Designing a minibinder against amicyanin

The target is amicyanin from Labrys.

Target sequence: MRHRPITRASRCSAGLAAAAGAMLLLSGGMARAATIAITVSDLAFEPAVAEATVGDTIEWRNVDFVGHTATDRSGQWDVALPAGKTASIGMTTPGVMSYFCRFHPQMTGIIRVKPKL

Starting binder sequence: SKEMLREYVEELGNAIDNVEKVQGKKDEEARRKWREIRRIYRELERKAEEEGLRLVQRIKNIVSELYEKHPSEELRQLLSELEKFMAFIRSQ

Predicted starting complex, target first:
Amino acid sequence: MRHRPITRASRCSAGLAAAAGAMLLLSGGMARAATIAITVSDLAFEPAVAEATVGDTIEWRNVDFVGHTATDRSGQWDVALPAGKTASIGMTTPGVMSYFCRFHPQMTGIIRVKPKL
Amino acid sequence: SKEMLREYVEELGNAIDNVEKVQGKKDEEARRKWREIRRIYRELERKAEEEGLRLVQRIKNIVSELYEKHPSEELRQLLSELEKFMAFIRSQ
Repeated sequence: MRHRPITRASRCSAGLAAAAGAMLLLSGGMARAATIAITVSDLAFEPAVAEATVGDTIEWRNVDFVGHTATDRSGQWDVALPAGKTASIGMTTPGVMSYFCRFHPQMTGIIRVKPKL
Repeated sequence: SKEMLREYVEELGNAIDNVEKVQGKKDEEARRKWREIRRIYRELERKAEEEGLRLVQRIKNIVSELYEKHPSEELRQLLSELEKFMAFIRSQ
């Protein structure tokens, strides 16, 4: 027998929910550079595969108590990730970038960087 | 390589500092152990090539005592890092 969660009755005033629909009409407007977040925990990059566009910023947040790196296998960049800190790099070149932690070589990740139109 | 060994030593120092900070002030016995850990680490900075395995083992023994008294995730990660460092030294 499955237990069903008890849903709290909603008495919220209408009006605020209707504004969310209008935001979809603006999706074709001016694209802004994004920050792509990668969490570093338990000796892993999450997500292991990140999608970005040229001009985006990759931001790693290391929530482990030990240090890591995000080191490009082709040698184009090497980002120190001290314990409990955040570090960032800008994506300037399109391509598929494979990277790893130099202290934990089994920690691997991929960033797919699309060209900017 | 010598460059990789130096980098491992530096990162171990950063891990020791961060874990000590997260642990906070427990009691006087813990404070004495952290002071001894830092003293051994300073010796490791100078003698890693010749004494690295022995010095890291000494730090690991003290961290193990801290963990036994007050288990924590930060101490578990530091123990794991010390073991990986010993494995690295042995592979050189």

All structures and effects of edits described here are computed predictions, not measurements.

Step 1 applies Y8L/E11I/Q77M to the starting binder, our initial parent sequence. Tyr8 and Glu11 lie in binder helix 1 and Gln77 in helix 3, with unknown contacts because the parent has no reliable placement on the target. With these edits, the binder is predicted to hold the target less firmly. The more hydrophobic variant cannot be placed either, so contacts offer no explanation.

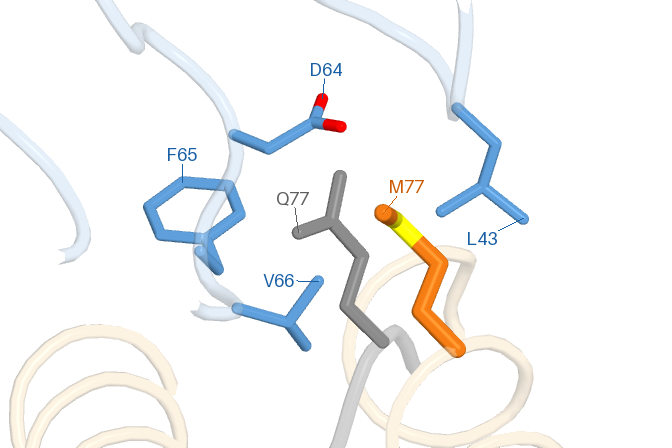
Q77M, with the old side chain in gray, the new one in orange, and target Leu43, Asp64, Phe65 and Val66 in blue. Each close-up shows one of several predicted models, with close polar atoms joined by dashes; the text goes by what most predictions agree on, which may be fewer bonds.

Step 2, Y8I/E11R/E74D, removes the ring of binder Tyr8, reverses the charge of Glu11 and shortens Glu74 in helix 3, all without known partners. Introducing these edits lowers the predicted affinity. The binding geometry remains uncertain, as does the cause.

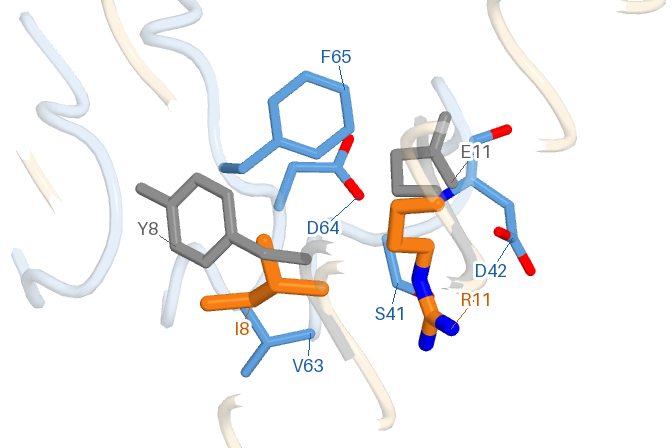
E11R and Y8I near target Asp42, Asp64 and Phe65, with the old binder laid onto the new pose.

Step 3, E81N, puts a shorter, neutral amide in place of binder Glu81 in helix 3, whose contacts are also unknown. What E81N does is reduce predicted binding. No dependable complex emerges to show why.

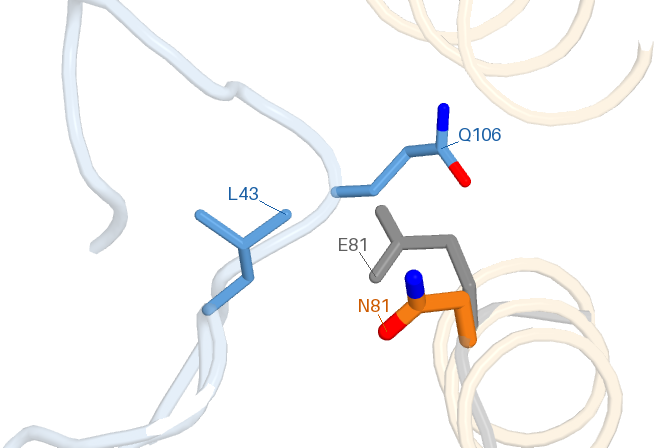
E81N near target Leu43 and Gln106, with the old binder laid onto the new pose.

Step 4, Y8W, enlarges the ring of binder Tyr8, which has no assignable partner. As far as predicted binding goes, Y8W is highly beneficial, and the variant becomes the parent sequence. The binder now takes a definite position, with Trp8 against the target's Phe103. In this sequence, the broader ring probably supplies enough aromatic contact to settle the interface.

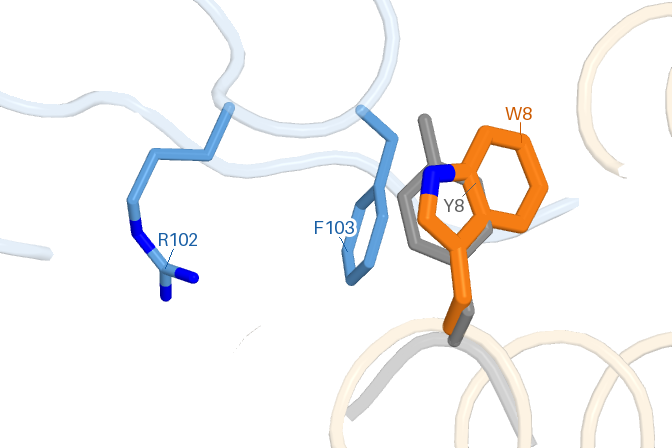
Y8W beside target Arg102 and Phe103.

Step 5 is W8A/E11Y/K84N. Binder Trp8 and Glu11 both rest on target Phe103, and Glu11 also lies against target Gly67, hydrogen bonding to its backbone. Binder Lys84, in helix 3, touches target Leu43 and His104. The result is predicted to be a far poorer binder than the parent sequence. It loses its defined placement, plausibly through removal of the ring or the hydrogen bond, though the edits cannot be separated.

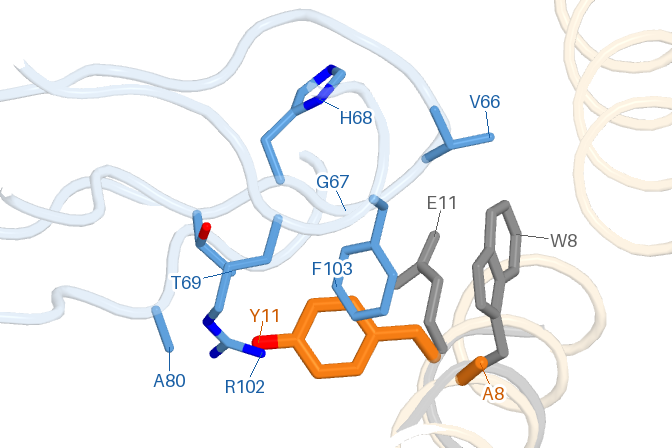
E11Y and W8A near target Gly67 and Phe103, with the variant laid onto the parent's pose.

Step 6 is N18W/E74T/Q77V. Binder Asn18, in helix 1, and Gln77 hydrogen bond to the backbone of target Phe65, a residue that binder Glu74 and Gln77 also pack against. Gln77 further touches and hydrogen bonds to target Asp64. With these edits, the binder is expected to hold the target much less firmly. No clear binding mode survives, perhaps because valine cannot hydrogen bond through its side chain and tryptophan is a poor substitute for a small amide.

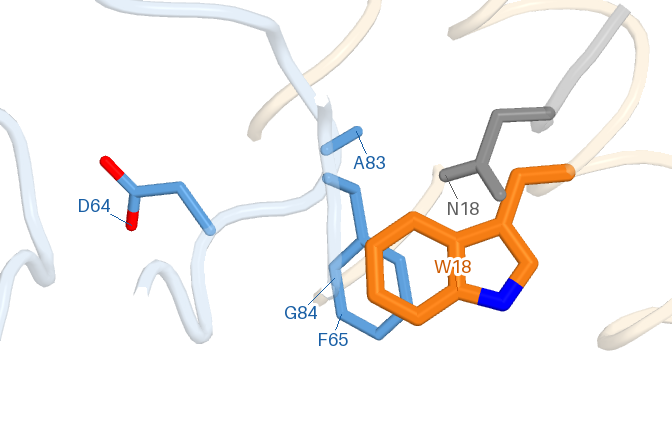
N18W with target Asp64, Phe65, Ala83 and Gly84.

Step 7, E11T/A15F/N18L, alters helix 1. Binder Glu11 and Asn18 bond to the target backbone at Gly67 and Phe65 respectively, while binder Ala15 meets target Val66. Introducing these edits sharply lowers the computed affinity. The variant cannot be placed reliably. Lost hydrogen bonds or crowding by the new ring could be responsible.

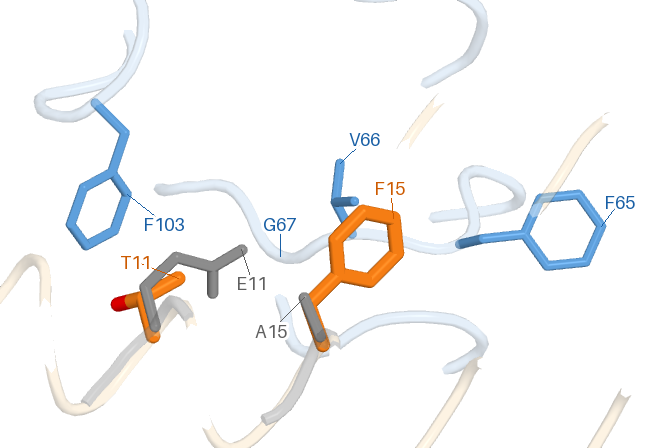
E11T and A15F near target Phe65, Val66, Gly67 and Phe103, with the variant laid onto the parent's pose.

Step 8, W8M, replaces only the binder tryptophan that lies on target Phe103. What W8M does is greatly reduce modelled binding. Met8 merely grazes that ring, the binder shifts, and its Glu81 comes to rest against target His104. A slim, flexible chain apparently cannot stand in for a flat aromatic face.

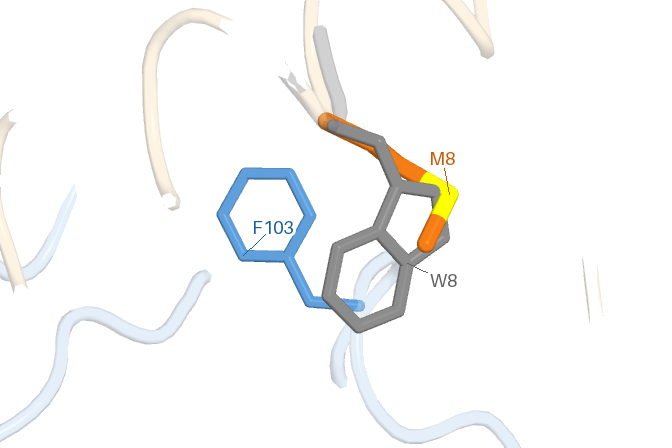
W8M beside target Phe103, with the old binder laid onto the new pose.

Step 9 is V19I/E74D/Q77M. Binder Val19, in helix 1, only brushes target Phe65, while binder Glu74 and Gln77 sit against it. Gln77 also hydrogen bonds to the target's Asp64 and Phe65 backbone. For predicted binding, the combination is strongly detrimental. The complex becomes ill defined. Methionine is about glutamine's size but lacks its amide, which may matter, although the other edits could contribute.

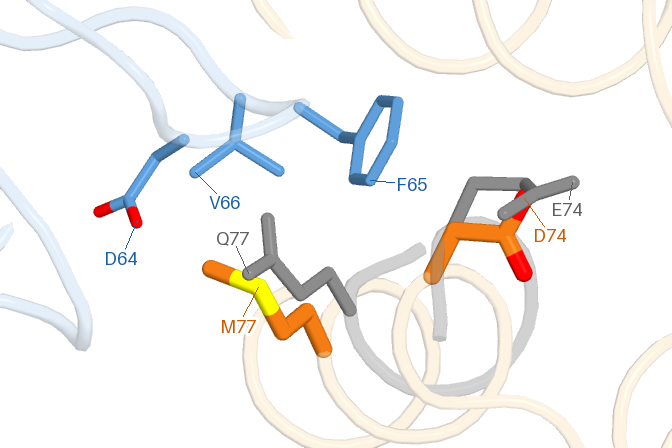
Q77M and E74D with target Asp64, Phe65 and Val66.

Step 10, E81F, replaces a binder glutamate that touches target Val66 and hydrogen bonds to target His104. With E81F, the modelled binder holds the target much less firmly. Phe81 meets target Val66 and Phe103, but the hydrogen bond is gone. In helix 1, binder Met4 also loses target Arg102 and Phe103, and binder Ala15 loses target Val66. In this parent, the ring seems to cost more contact than it adds.

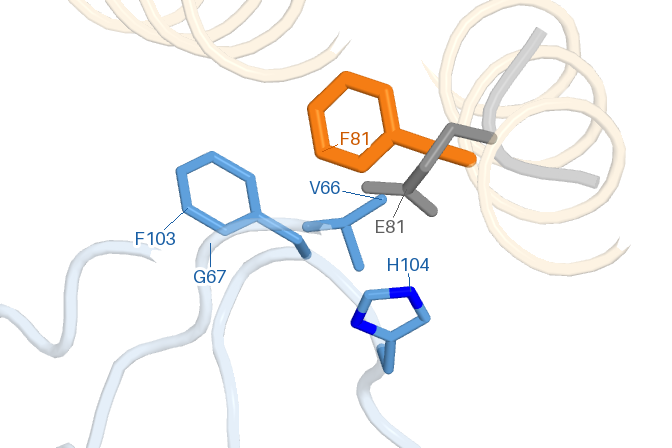
E81F among target Val66, Gly67, Phe103 and His104.

Step 11, E73R, reverses the charge of binder Glu73, a helix 3 residue lying against target Phe65. Introducing E73R keeps the predicted affinity about the same, and the edit is not carried forward. Arg73 retains that contact and forms salt bridges with target Asp42 and Asp64. However, binder Arg76 loses its own bridge to target Asp42, and target Phe65 loses its hydrogen bond from binder Asn18 and its packing with binder Gln77. The gains and losses probably cancel.

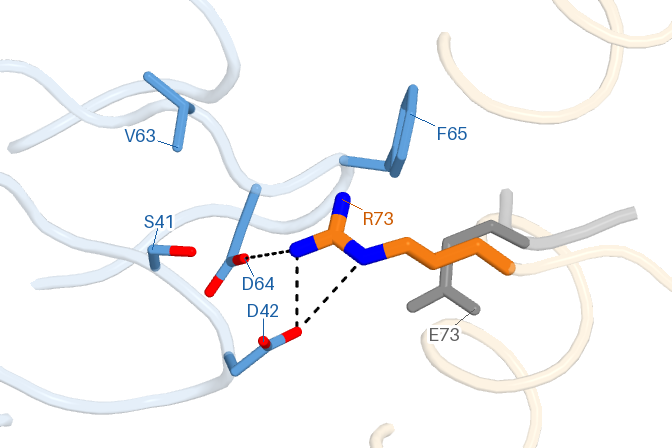
E73R with target Asp42, Asp64 and Phe65.

Step 12 is W8M/Q77I/K84W. Binder Trp8 covers target Phe103, binder Gln77 bonds to target Asp64 and Phe65, and binder Lys84 touches target Leu43 and His104. What these edits do is cut predicted binding severely. Met8 still reaches target Phe103, Ile77 meets target Val66, and Trp84 lies along target His104, Pro105 and Gln106. Yet the glutamine's hydrogen bonds vanish, binder Glu11 leaves target Gly67, and binder Glu73 leaves target Phe65. The new nonpolar contacts appear not to repay these losses.

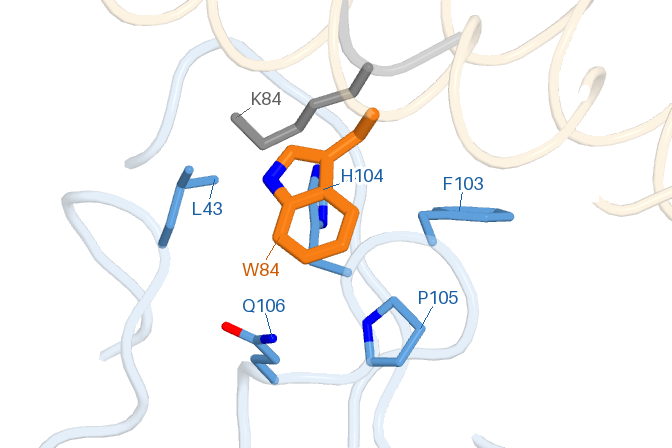
K84W near target Leu43, His104, Pro105 and Gln106.

Step 13, E7P, changes binder Glu7 in helix 1, which forms a salt bridge with target Arg102 and leans on target Phe103. As far as computed binding goes, E7P is very detrimental. The binder no longer has a trustworthy position. Proline removes the charge and tends to distort helices, and either effect could explain this.

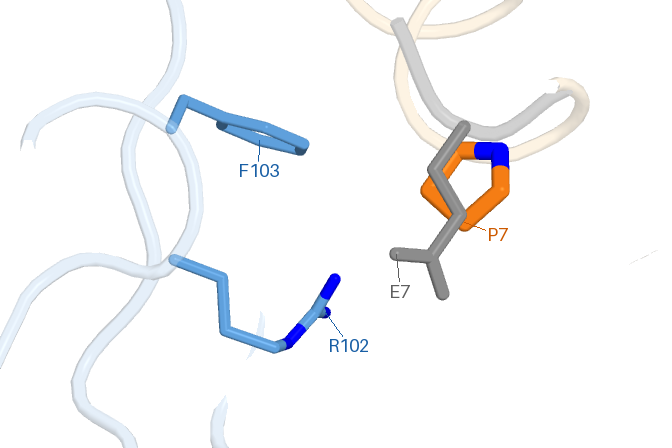
E7P beside target Arg102 and Phe103.

Step 14 is W8Y/R76N/K84A. Binder Trp8 rests on target Phe103, binder Arg76 in helix 3 pairs with target Asp42, and binder Lys84 contacts target Leu43 and His104. For predicted binding, the set is beneficial, and it gives the new parent sequence. Tyr8 packs against target Phe103 and hydrogen bonds to the target backbone at Arg102 and Phe103. Asn76 has no consistent partner, and Ala84 only skims target Phe103 and His104. Binder Gln77 gains contact with target Leu43, while binder Glu81 loses its bond to target His104.

Notice that the starting binder also has Tyr8 and differs from this one only by R76N/K84A. Shortening one or both of those long, positive side chains may let the binder sit where tyrosine can use its hydroxyl as well as its ring.

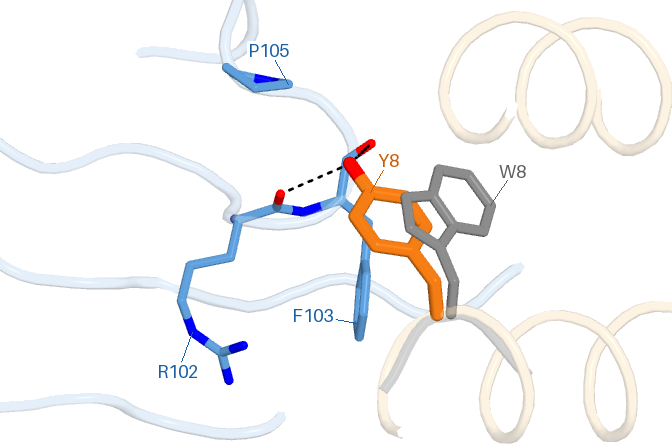
W8Y with target Arg102, Phe103 and Pro105.

Step 15 is A15L/E73R/E81F. Binder Ala15 and Glu81 touch target Val66, and binder Glu73 lies on target Phe65, near the like charge of target Asp42. The variant is predicted to be a better binder than the parent sequence, and replaces it. Leu15 spans target Phe65 and Val66, Arg73 bridges to target Asp42 and Asp64, and Phe81 covers target Val66 and Phe103. Binder Tyr8 gives up its bond to target Arg102.

Fuller hydrophobic packing and a switch from repulsion to attraction probably help, but no single edit can take the credit. E81F may cost less here than in step 10 because the hydrogen bond to target His104 is already absent.

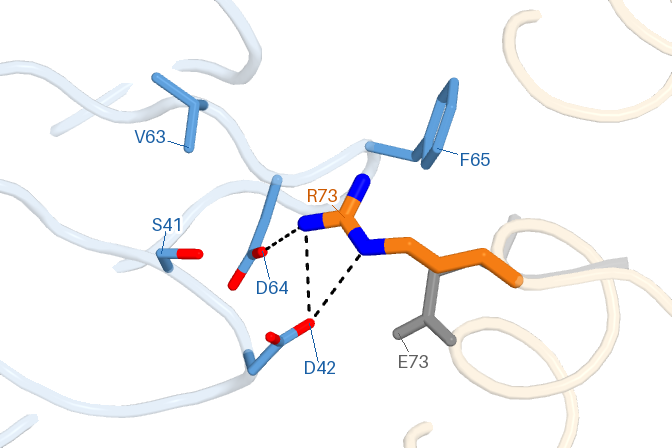
E73R near target Ser41, Asp42, Val63, Asp64 and Phe65.

Step 16 is E11F/R73N/Q77R. Binder Glu11 bonds to the backbone of target Gly67, binder Arg73 pairs with target Asp42 and Asp64, and binder Gln77 bonds to target Asp64 and Phe65. With these edits, the binder is predicted to hold the target far less firmly. Its placement becomes uncertain, perhaps because both helices lose polar anchors at once.

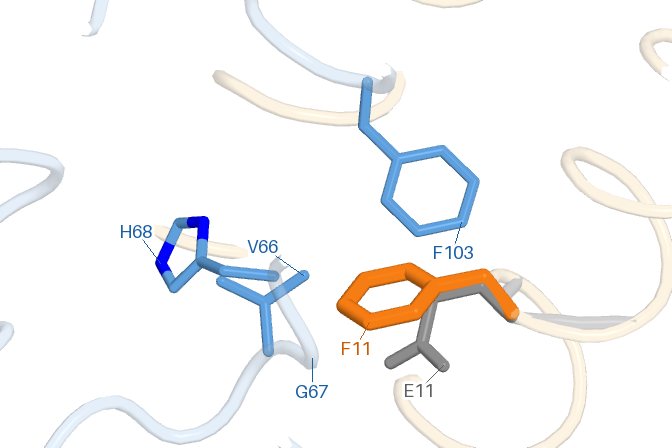
E11F near target Val66, Gly67, His68 and Phe103, with the variant laid onto the parent's pose.

Step 17 is E7K/E11H/L15Y. Binder Glu7 pairs with target Arg102, binder Glu11 contacts target Gly67 and Phe103, and binder Leu15 lies across target Phe65 and Val66. Introducing these edits greatly lowers the expected affinity. No reliable complex remains. Lysine may repel the target's arginine, and the new rings may fit poorly, but these effects are not isolated.

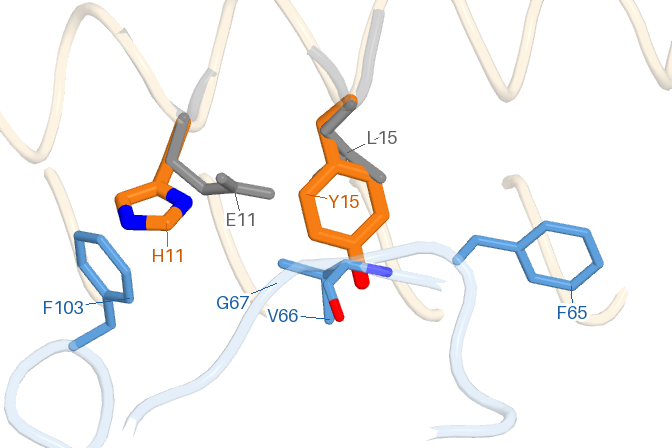
E11H and L15Y near target Phe65, Val66, Gly67 and Phe103, with the variant laid onto the parent's pose.

The best design overall comes from step 15 and differs from the start by A15L/E73R/R76N/E81F/K84A. It is predicted to bind far better than the start, through a confidently modelled interface.

Final binder sequence: SKEMLREYVEELGNLIDNVEKVQGKKDEEARRKWREIRRIYRELERKAEEEGLRLVQRIKNIVSELYEKHPSRELNQLLSFLEAFMAFIRSQ

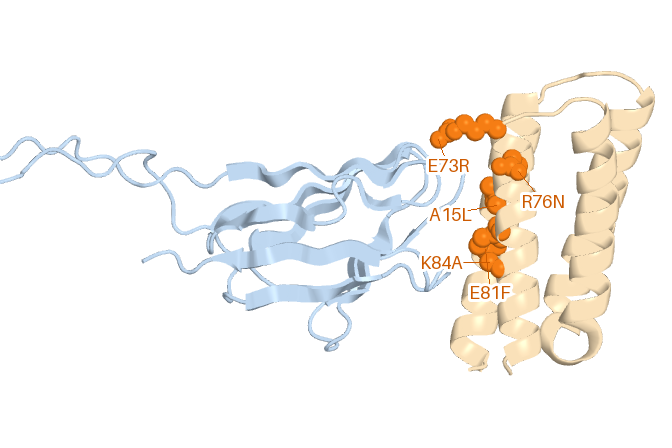
The whole final complex, with the target in pale blue, the binder in pale orange, and side chains that differ from the start as orange spheres.

The predictions favor a binder whose helices 1 and 3 cover the target's loop residues Phe65, Val66 and Phe103. Binder position 8 calls for an aromatic ring against target Phe103, tryptophan or tyrosine depending on the surrounding sequence. Binder Leu15 and Phe81 cover target Val66, and are favored together with Arg73 facing target Asp42 and Asp64, in a binder with short side chains at 76 and 84. Binder Met4 adds packing at target Arg102 and Phe103, as binder Val22 and Glu74 do at target Phe65.

Around this patch, the predictions favor specific polar partners: binder Glu7 for target Arg102, binder Glu11 for the target's Gly67 backbone, and the amides of binder Asn18 and Gln77 for the target's Phe65 backbone, with Gln77 also reaching target Asp64. Every variant that replaces binder Glu11, Asn18, Glu74 or Gln77 fares worse, although each carries other edits too. The predictions argue against trading these polar groups for hydrophobic bulk, against proline at binder position 7 or a nonaromatic residue at 8, and against a lone phenylalanine edit at 81 where glutamate still bonds to the target's His104.